Q: What are we starting with, and how does it sit?

A: The target is a DUF222 domain-containing protein from Microbacteriaceae, possibly just one domain of it. All structures and binding effects here are computed, not measured.

Target: MESAIEWGTVPPTLLAALTTLAKKAKKDAEHLSRIRWPKGPADVQDELRAAISDAHKISKAGTELRAVLSAYAHRVHEPRPVISDLARAQDTGSQGFIRRYSDATLAAVQQLMSDSPDIETVRAGIPSLSLYDLRDLGGPVGDAAQRRIAADEGARGDL

Starting 81-residue minibinder: SIFAFIRYLIKKLESGEMSALEVAKALYDYLKENPEEAAAVANDAADNLASLKVRIRRILDGDGDEDDNFDDIIDDVKDLL

Predicted complex (target, then binder):
Amino acid sequence: MESAIEWGTVPPTLLAALTTLAKKAKKDAEHLSRIRWPKGPADVQDELRAAISDAHKISKAGTELRAVLSAYAHRVHEPRPVISDLARAQDTGSQGFIRRYSDATLAAVQQLMSDSPDIETVRAGIPSLSLYDLRDLGGPVGDAAQRRIAADEGARGDL
Amino acid sequence: SIFAFIRYLIKKLESGEMSALEVAKALYDYLKENPEEAAAVANDAADNLASLKVRIRRILDGDGDEDDNFDDIIDDVKDLL
Repeated sequence: MESAIEWGTVPPTLLAALTTLAKKAKKDAEHLSRIRWPKGPADVQDELRAAISDAHKISKAGTELRAVLSAYAHRVHEPRPVISDLARAQDTGSQGFIRRYSDATLAAVQQLMSDSPDIETVRAGIPSLSLYDLRDLGGPVGDAAQRRIAADEGARGDL
Repeated sequence: SIFAFIRYLIKKLESGEMSALEVAKALYDYLKENPEEAAAVANDAADNLASLKVRIRRILDGDGDEDDNFDDIIDDVKDLL
């Protein structure tokens, strides 16, 4: 018999977005774990800038992942989870939990589940998801992302 | 613009007209030849481009780990868009 846990009704597009964010953080961490000290002084600033950028991307993806999960759990999922337990998982109270996501992130979560998503809203709330990440999610979000990619290609963007 | 060039490279990659290696080298060469353009974009994009330039150079020079590959570079290029 299939499990009837209501958690299994999490929208597939949202789950795919969460998985994508987690994979991006993992990839950046793997790149950073292979960092090697520059062999000469001419490269030190470039190497430090690159390493700091990778560390920043890891932190950003983790923050966005937490924000998406918090917004979904707090405002979207049915049945509604016990918020104090979710806040405790982040070493915070219920008010701190609410501050773990923005209105922009909540709007992005809602658009990921929409039949007619606004790609710009998704990108504003979850900026680590590129147009190609969104295309790869498939469904209405993927179709909207593909249309934007095609539009950008047709416009050329030459400056 | 660099973003228009990046879109062009990804289109060529996905059509099969360019390999991941060719895309990475073309981007690297563009960044070397246009450092002011690369630095003039928004700060987070400039940092990402600087990181990409370093990683592509390491792979092209044979100074990377055997686990580094151009598919990871392409994913990072796509992240700029």

The binder's helix 1 lies against target Tyr132, Arg135 and Asp152. Helix 4 runs along target Asp46 to Ala50, forming salt bridges with Glu47 and Arg49. Helix 5 and the tail reach target Lys24, Arg123 and Tyr132. Every mutation is in the binder, and each candidate is built on and compared with the running best.

Q: I'm tempted to drop K78V/L81W. Would that mean missing a better binder?

A: No, predicted binding falls sharply. Binder Lys78 and the terminal Leu81 both rest against target Tyr132. Valine removes a positive charge near target Arg135 but may be too short to reach the ring, while tryptophan may crowd it. The candidate has no reliable pose, so these are inferences.

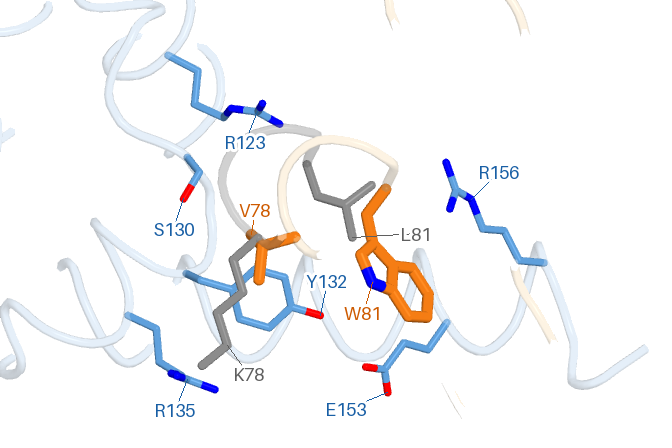
K78V/L81W near target Tyr132 and Arg135, with old side chains gray, new ones orange and target residues blue. In every panel, a dashed line is a polar contact in that particular model; the text follows the consensus of the predictions, so the two can differ.

Q: Does A46Y/D68Q weaken binding?

A: Yes, greatly, in the prediction. Binder Ala46 in helix 4 only grazes target Arg49, and loop residue Asp68 has no lasting partner. Tyrosine might be too bulky, but with no dependable pose, the contacts leave the loss unexplained.

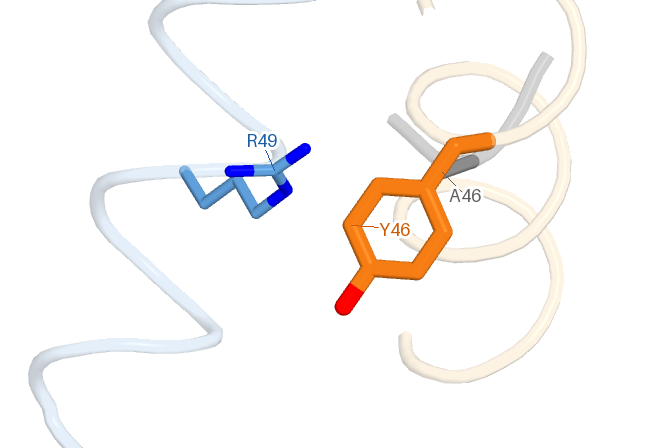
A46Y beside target Arg49.

Q: Does D72Y/L81Y leave binding intact?

A: No, it is predicted to impair binding badly, with no settled pose. Binder Asp72 in helix 5 brushes target Lys27, so tyrosine removes a complementary charge. An aromatic again replaces Leu81, hinting at limited room beside target Tyr132.

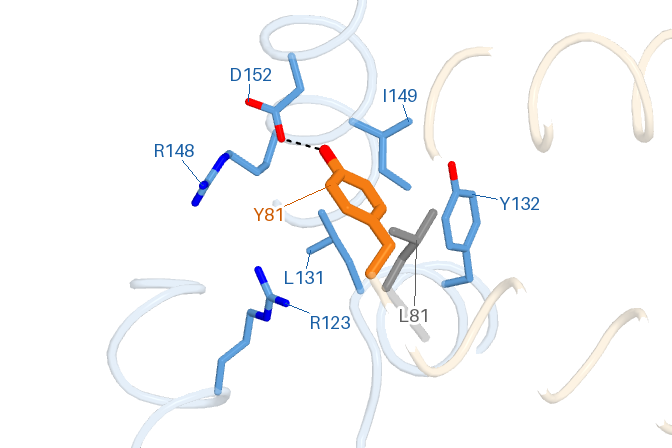
L81Y near target Arg123, Leu131 and Tyr132.

Q: Real talk, is D76L/K78I bad news for binding?

A: Yes, predicted binding suffers heavily, and the placement is uncertain. Both mutations remove apparent repulsions: binder Asp76 is near target Asp28, and Lys78 is near target Arg135. Perhaps these charges help in other ways, or branched side chains suit this end of helix 5 poorly.

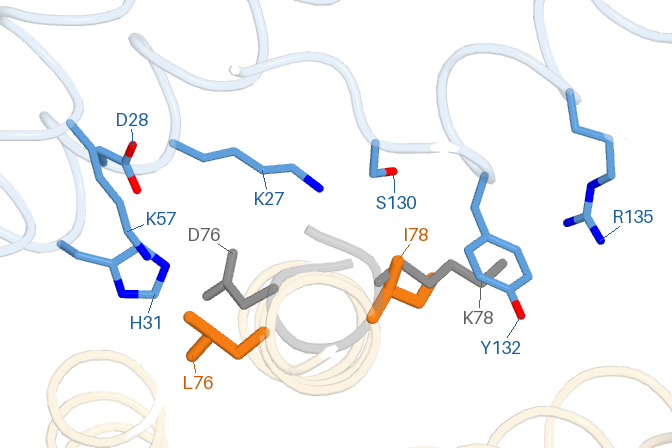
D76L/K78I near target Asp28, Tyr132 and Arg135.

Q: True or false: relative to the running best, A50H/S51A would favor binding.

A: True, as modelled, and it becomes the running best. In helix 4, binder Ala50 rested on target Arg49. Histidine keeps that contact, packs against target Asp46 and hydrogen-bonds to its backbone. Binder Ala51 touches target Ala50 as serine did, and binder Asp65 gains a salt bridge to target Arg34. Histidine's reach plausibly helps, though its effect isn't isolated.

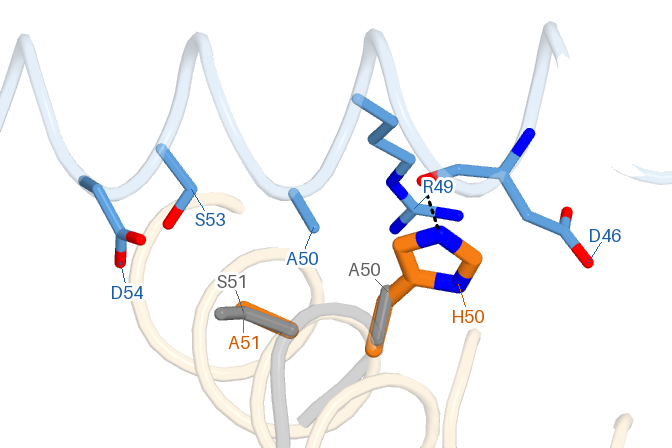
A50H/S51A against target Asp46, Arg49 and Ala50.

Q: Would dropping A46D/D79L mean missing a better binder?

A: No, computed binding declines steeply, without a credible pose. Binder Ala46 now hydrogen-bonds to target Arg49 through its backbone, an arrangement aspartate might disturb. Leucine eliminates binder Asp79's salt bridge to target Lys24, which may outweigh any relief from repulsion by target Asp133.

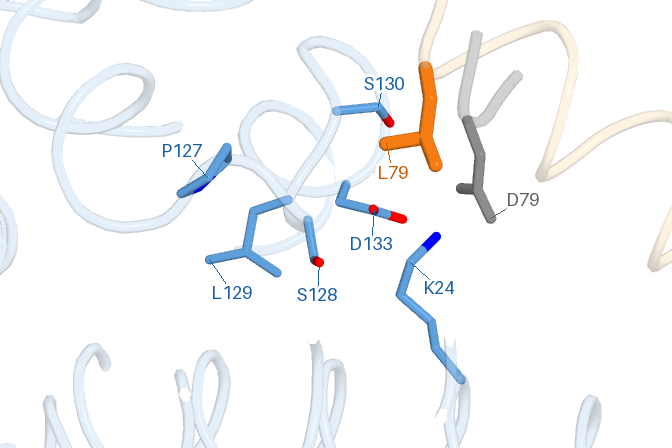
D79L near target Lys24 and Asp133.

Q: Does R55F/R58M weaken binding?

A: Yes, a large loss is predicted, and no clear pose emerges. Binder Arg55 lies against target His31 and pairs with target Asp54, while binder Arg58 pairs with target Glu47. Hydrophobic replacements cannot form those salt bridges, probably leaving helix 4 poorly matched to these acids.

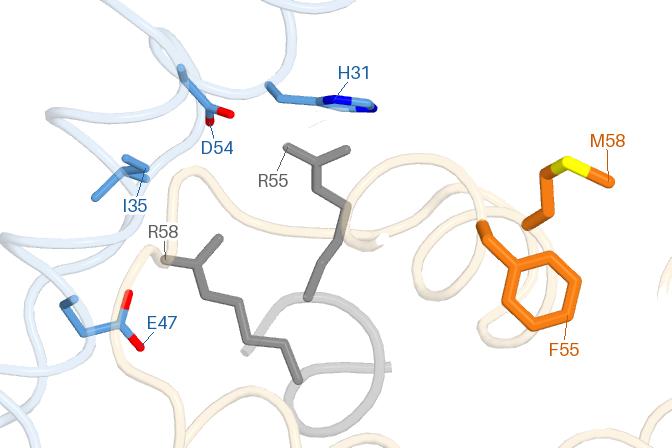
R55F/R58M laid onto the earlier design's pose, near target His31, Glu47 and Asp54.

Q: Does K11M/V54R leave binding intact?

A: No, modelled binding is far poorer. Binder Lys11 in helix 1 just reaches target Glu153, and Val54 in helix 4 nestles against target Asp46 and Ala50. Arginine may be too large there despite the nearby acid, but there is no trustworthy pose to check.

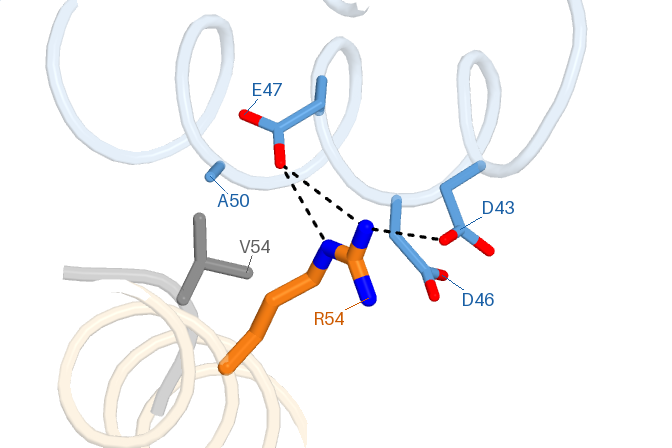
V54R near target Asp46, Glu47 and Ala50.

Q: Is E14D/D47L bad news for binding?

A: Yes, very bad in the prediction, with the pose unresolved. Binder Glu14 forms a salt bridge with target Arg135, as binder Asp47 does with target Arg49. Shortening the first acid and removing the second could loosen helices 1 and 4 together.

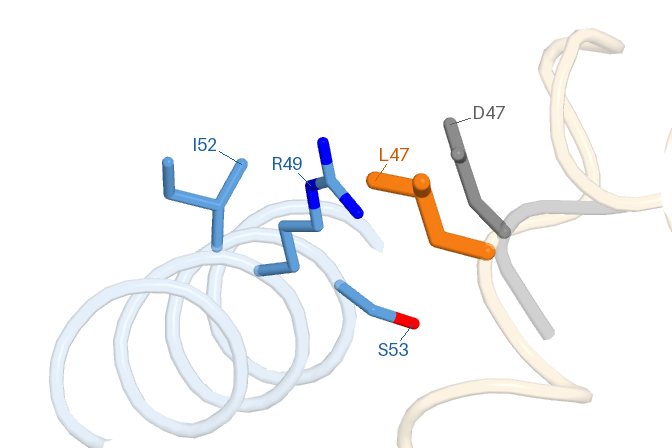
D47L beside target Arg49 and Ser53.

Q: True or false: I10K/R55N would favor binding.

A: False; it is expected to disfavor binding strongly, and it yields no firm pose. Lysine puts a charge where binder Ile10 offers target Tyr132 a hydrophobic surface. Asparagine lacks the length and charge that binder Arg55 presents to target His31 and Asp54. Either could be responsible.

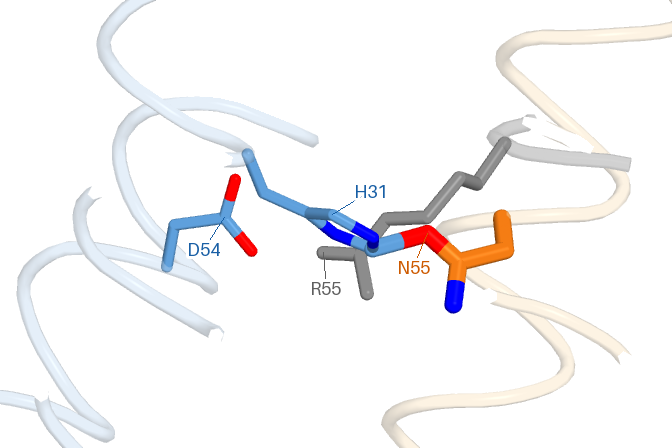
R55N near target His31 and Asp54.

Q: If I drop R7M/I10F, do I miss a better binder?

A: No, predicted binding is much weaker, with no convincing placement. In helix 1, binder Arg7 leans on target Asp152 and Ile10 on target Tyr132. Methionine loses the charge, and phenylalanine, though hydrophobic, may be the wrong shape beside the tyrosine.

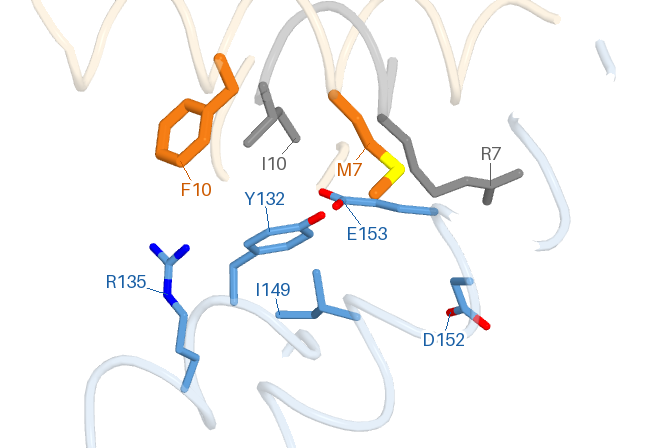
R7M/I10F near target Tyr132 and Asp152.

Q: Does K11E/D76N weaken binding?

A: Yes, severely, according to the prediction, and the pose is again uncertain. Glutamate at binder position 11 could repel target Glu153. Asparagine at 76 removes the like charge near target Asp28, but any benefit fails to rescue the pair.

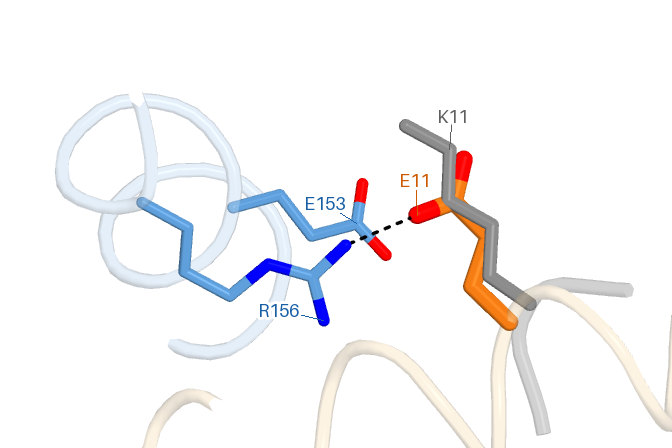
K11E near target Glu153 and Arg156.

Q: Does R7F/D65P leave binding intact?

A: Yes, and it improves predicted binding, so it becomes the running best. Binder Phe7 keeps arginine's contact with target Asp152 and adds target Leu131, a suitable hydrophobic partner. In the loop, binder Pro65 trades aspartate's salt bridge with target Arg34 for packing against Arg34 and His31. Binder Ala4 also meets target Arg156. The added packing may explain the gain.

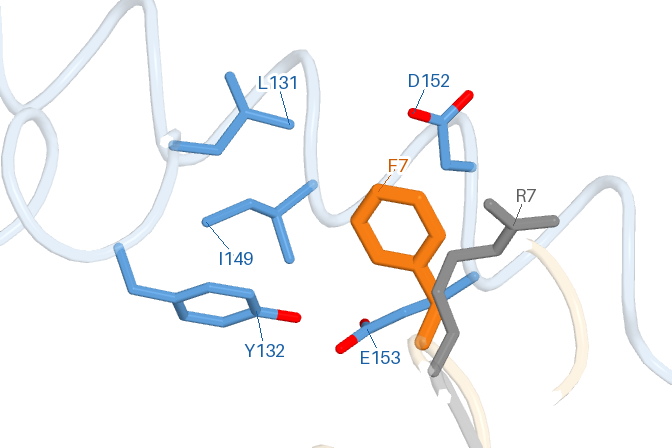
R7F near target Leu131 and Asp152.

Q: Real talk, is I10V/N48F bad news?

A: Yes, computed binding suffers greatly. Binder Val10 still touches target Tyr132, with a smaller side chain. In helix 4, Phe48 gives up asparagine's hydrogen bond to target Ser53 and lies against target Lys57. Binder Asp72 also loses a salt bridge to target Lys27. Thinner packing and lost polar contacts could both contribute.

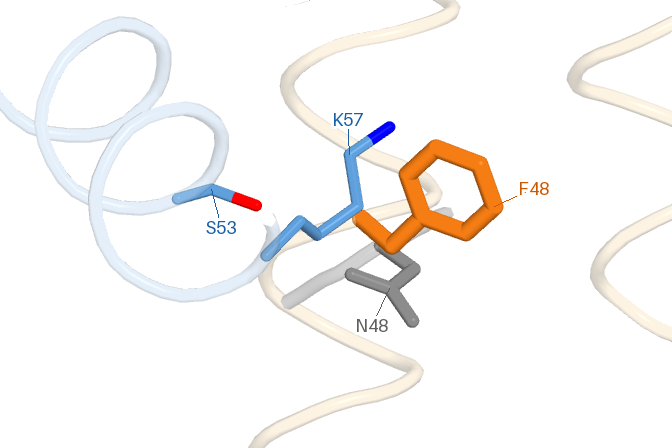
N48F near target Ser53 and Lys57.

Q: True or false: R55S/D72Q would favor binding.

A: False; the prediction is far worse. Binder Ser55 hardly reaches target His31, where arginine packed. Gln72 moves onto His31, abandoning aspartate's salt bridge with target Lys27. Binder Phe7 slips from target Leu131 toward Glu153, and Asn48 loses target Ser53. New contacts with target Asp46 apparently don't compensate.

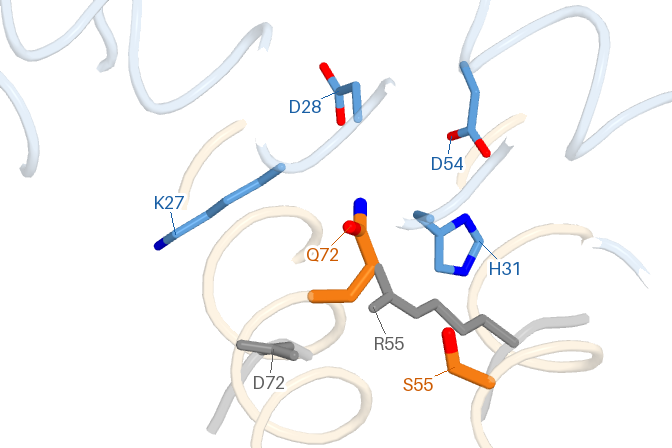
R55S/D72Q near target Lys27 and His31.

Q: Would dropping P65V/E66V mean missing a better binder?

A: No, predicted binding is about the same, so the running best stays. Binder position 65 shifts from target His31 and Arg34 to Arg36, while Val66 takes up His31, where glutamate had no stable contact. The loop seems able to trade one packing arrangement for another.

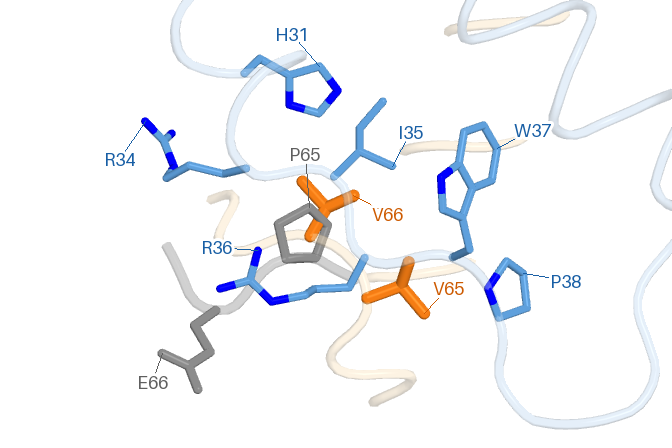
P65V/E66V near target His31, Arg34 and Arg36.

Q: Does D44E/N48Q weaken binding?

A: No, it strengthens predicted binding and becomes the running best. Both helix 4 side chains grow by a methylene. Binder Asp44 had no consistent partner, but glutamate reaches far enough to hydrogen-bond to target His56 and form a salt bridge with target Lys60. Gln48 exchanges the hydrogen bond to target Ser53 for packing on Lys57, which also pairs with binder Asp79. Phe48 touched Lys57 too, so Glu44 seems the likelier contributor.

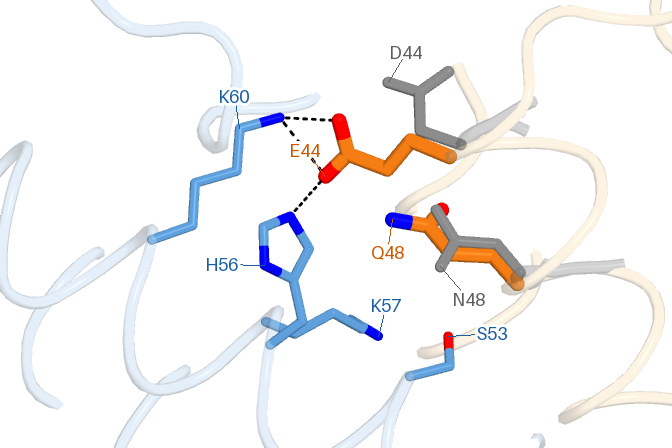
D44E/N48Q near target Ser53, His56, Lys57 and Lys60.

Q: Does F7R/D68E leave binding intact?

A: No, it impairs modelled binding. Restoring binder Arg7 keeps target Asp152 but loses Leu131 and brings a positive charge near target Arg156. Binder position 68 only skims target His31 with either acid, and binder Asp75 loses its packing on target Lys27. This suggests the ring at 7 is useful.

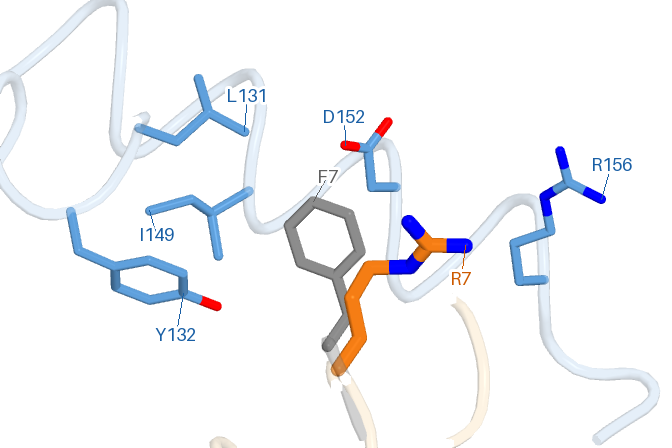
F7R near target Leu131, Asp152 and Arg156.

Q: Is R58N/D63E bad news for binding?

A: No, it's neutral in the prediction, and it isn't kept. Binder Arg58 has a salt bridge to target Glu47 and a hydrogen bond to target Arg36's backbone; asparagine just hydrogen-bonds to Glu47. Binder position 63 stays marginal to Arg36. Elsewhere, binder Tyr8 loses target Leu159, but Arg57 pairs with target Asp46 and Phe7 reaches target Tyr132, perhaps offsetting the losses.

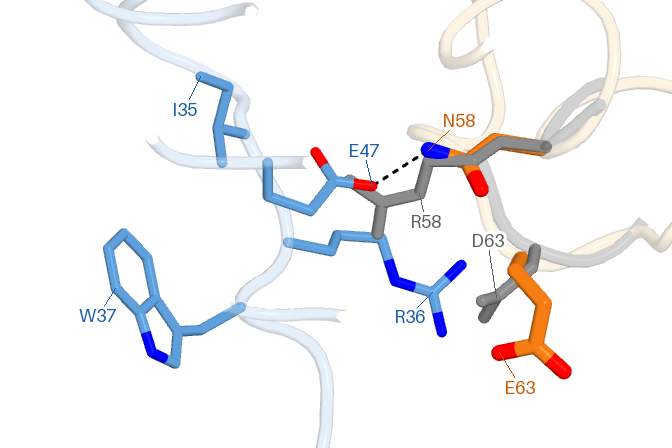
R58N/D63E near target Arg36 and Glu47.

Q: Which design is best overall?

A: The one carrying R7F/D44E/N48Q/A50H/S51A/D65P. It is predicted to bind far better than the start, with a confidently modelled interface.

Final sequence: SIFAFIFYLIKKLESGEMSALEVAKALYDYLKENPEEAAAVANEAADQLHALKVRIRRILDGDGPEDDNFDDIIDDVKDLL

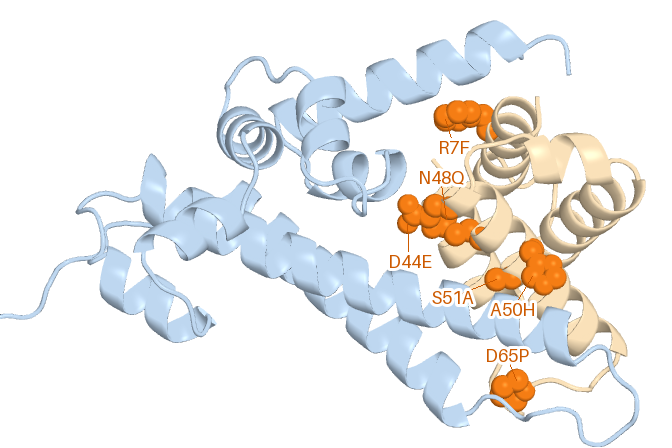
The final complex, with the target pale blue, the binder pale orange and side chains that differ from the start as orange spheres.

Q: So what does this target want from a binder?

A: The predictions favor hydrophobic packing around target Leu131 and Tyr132, through binder Phe7, Ile10, Leu81 and the long chain of Lys78. Along helix 4, they favor an acid at 44 long enough to reach target His56 and Lys60, histidine at 50 against target Asp46, compact residues at 51 and 54, and arginine at 55 against target His31.

They also favor matched charges: binder Glu14 with target Arg135, Asp47 with target Arg49, Arg57 with target Glu47, and the helix 5 aspartates with target Lys24, Lys27 and Lys57. Positions 58, 63, 65 and 66 look more tolerant.

Mutations always came in pairs, so individual roles remain inferences. Still, the predictions argue against replacing Ile10 or Arg55, putting aromatics at 81, swapping salt-bridging residues for hydrophobic ones, or removing Asp76 or Lys78 merely because a like charge sits nearby.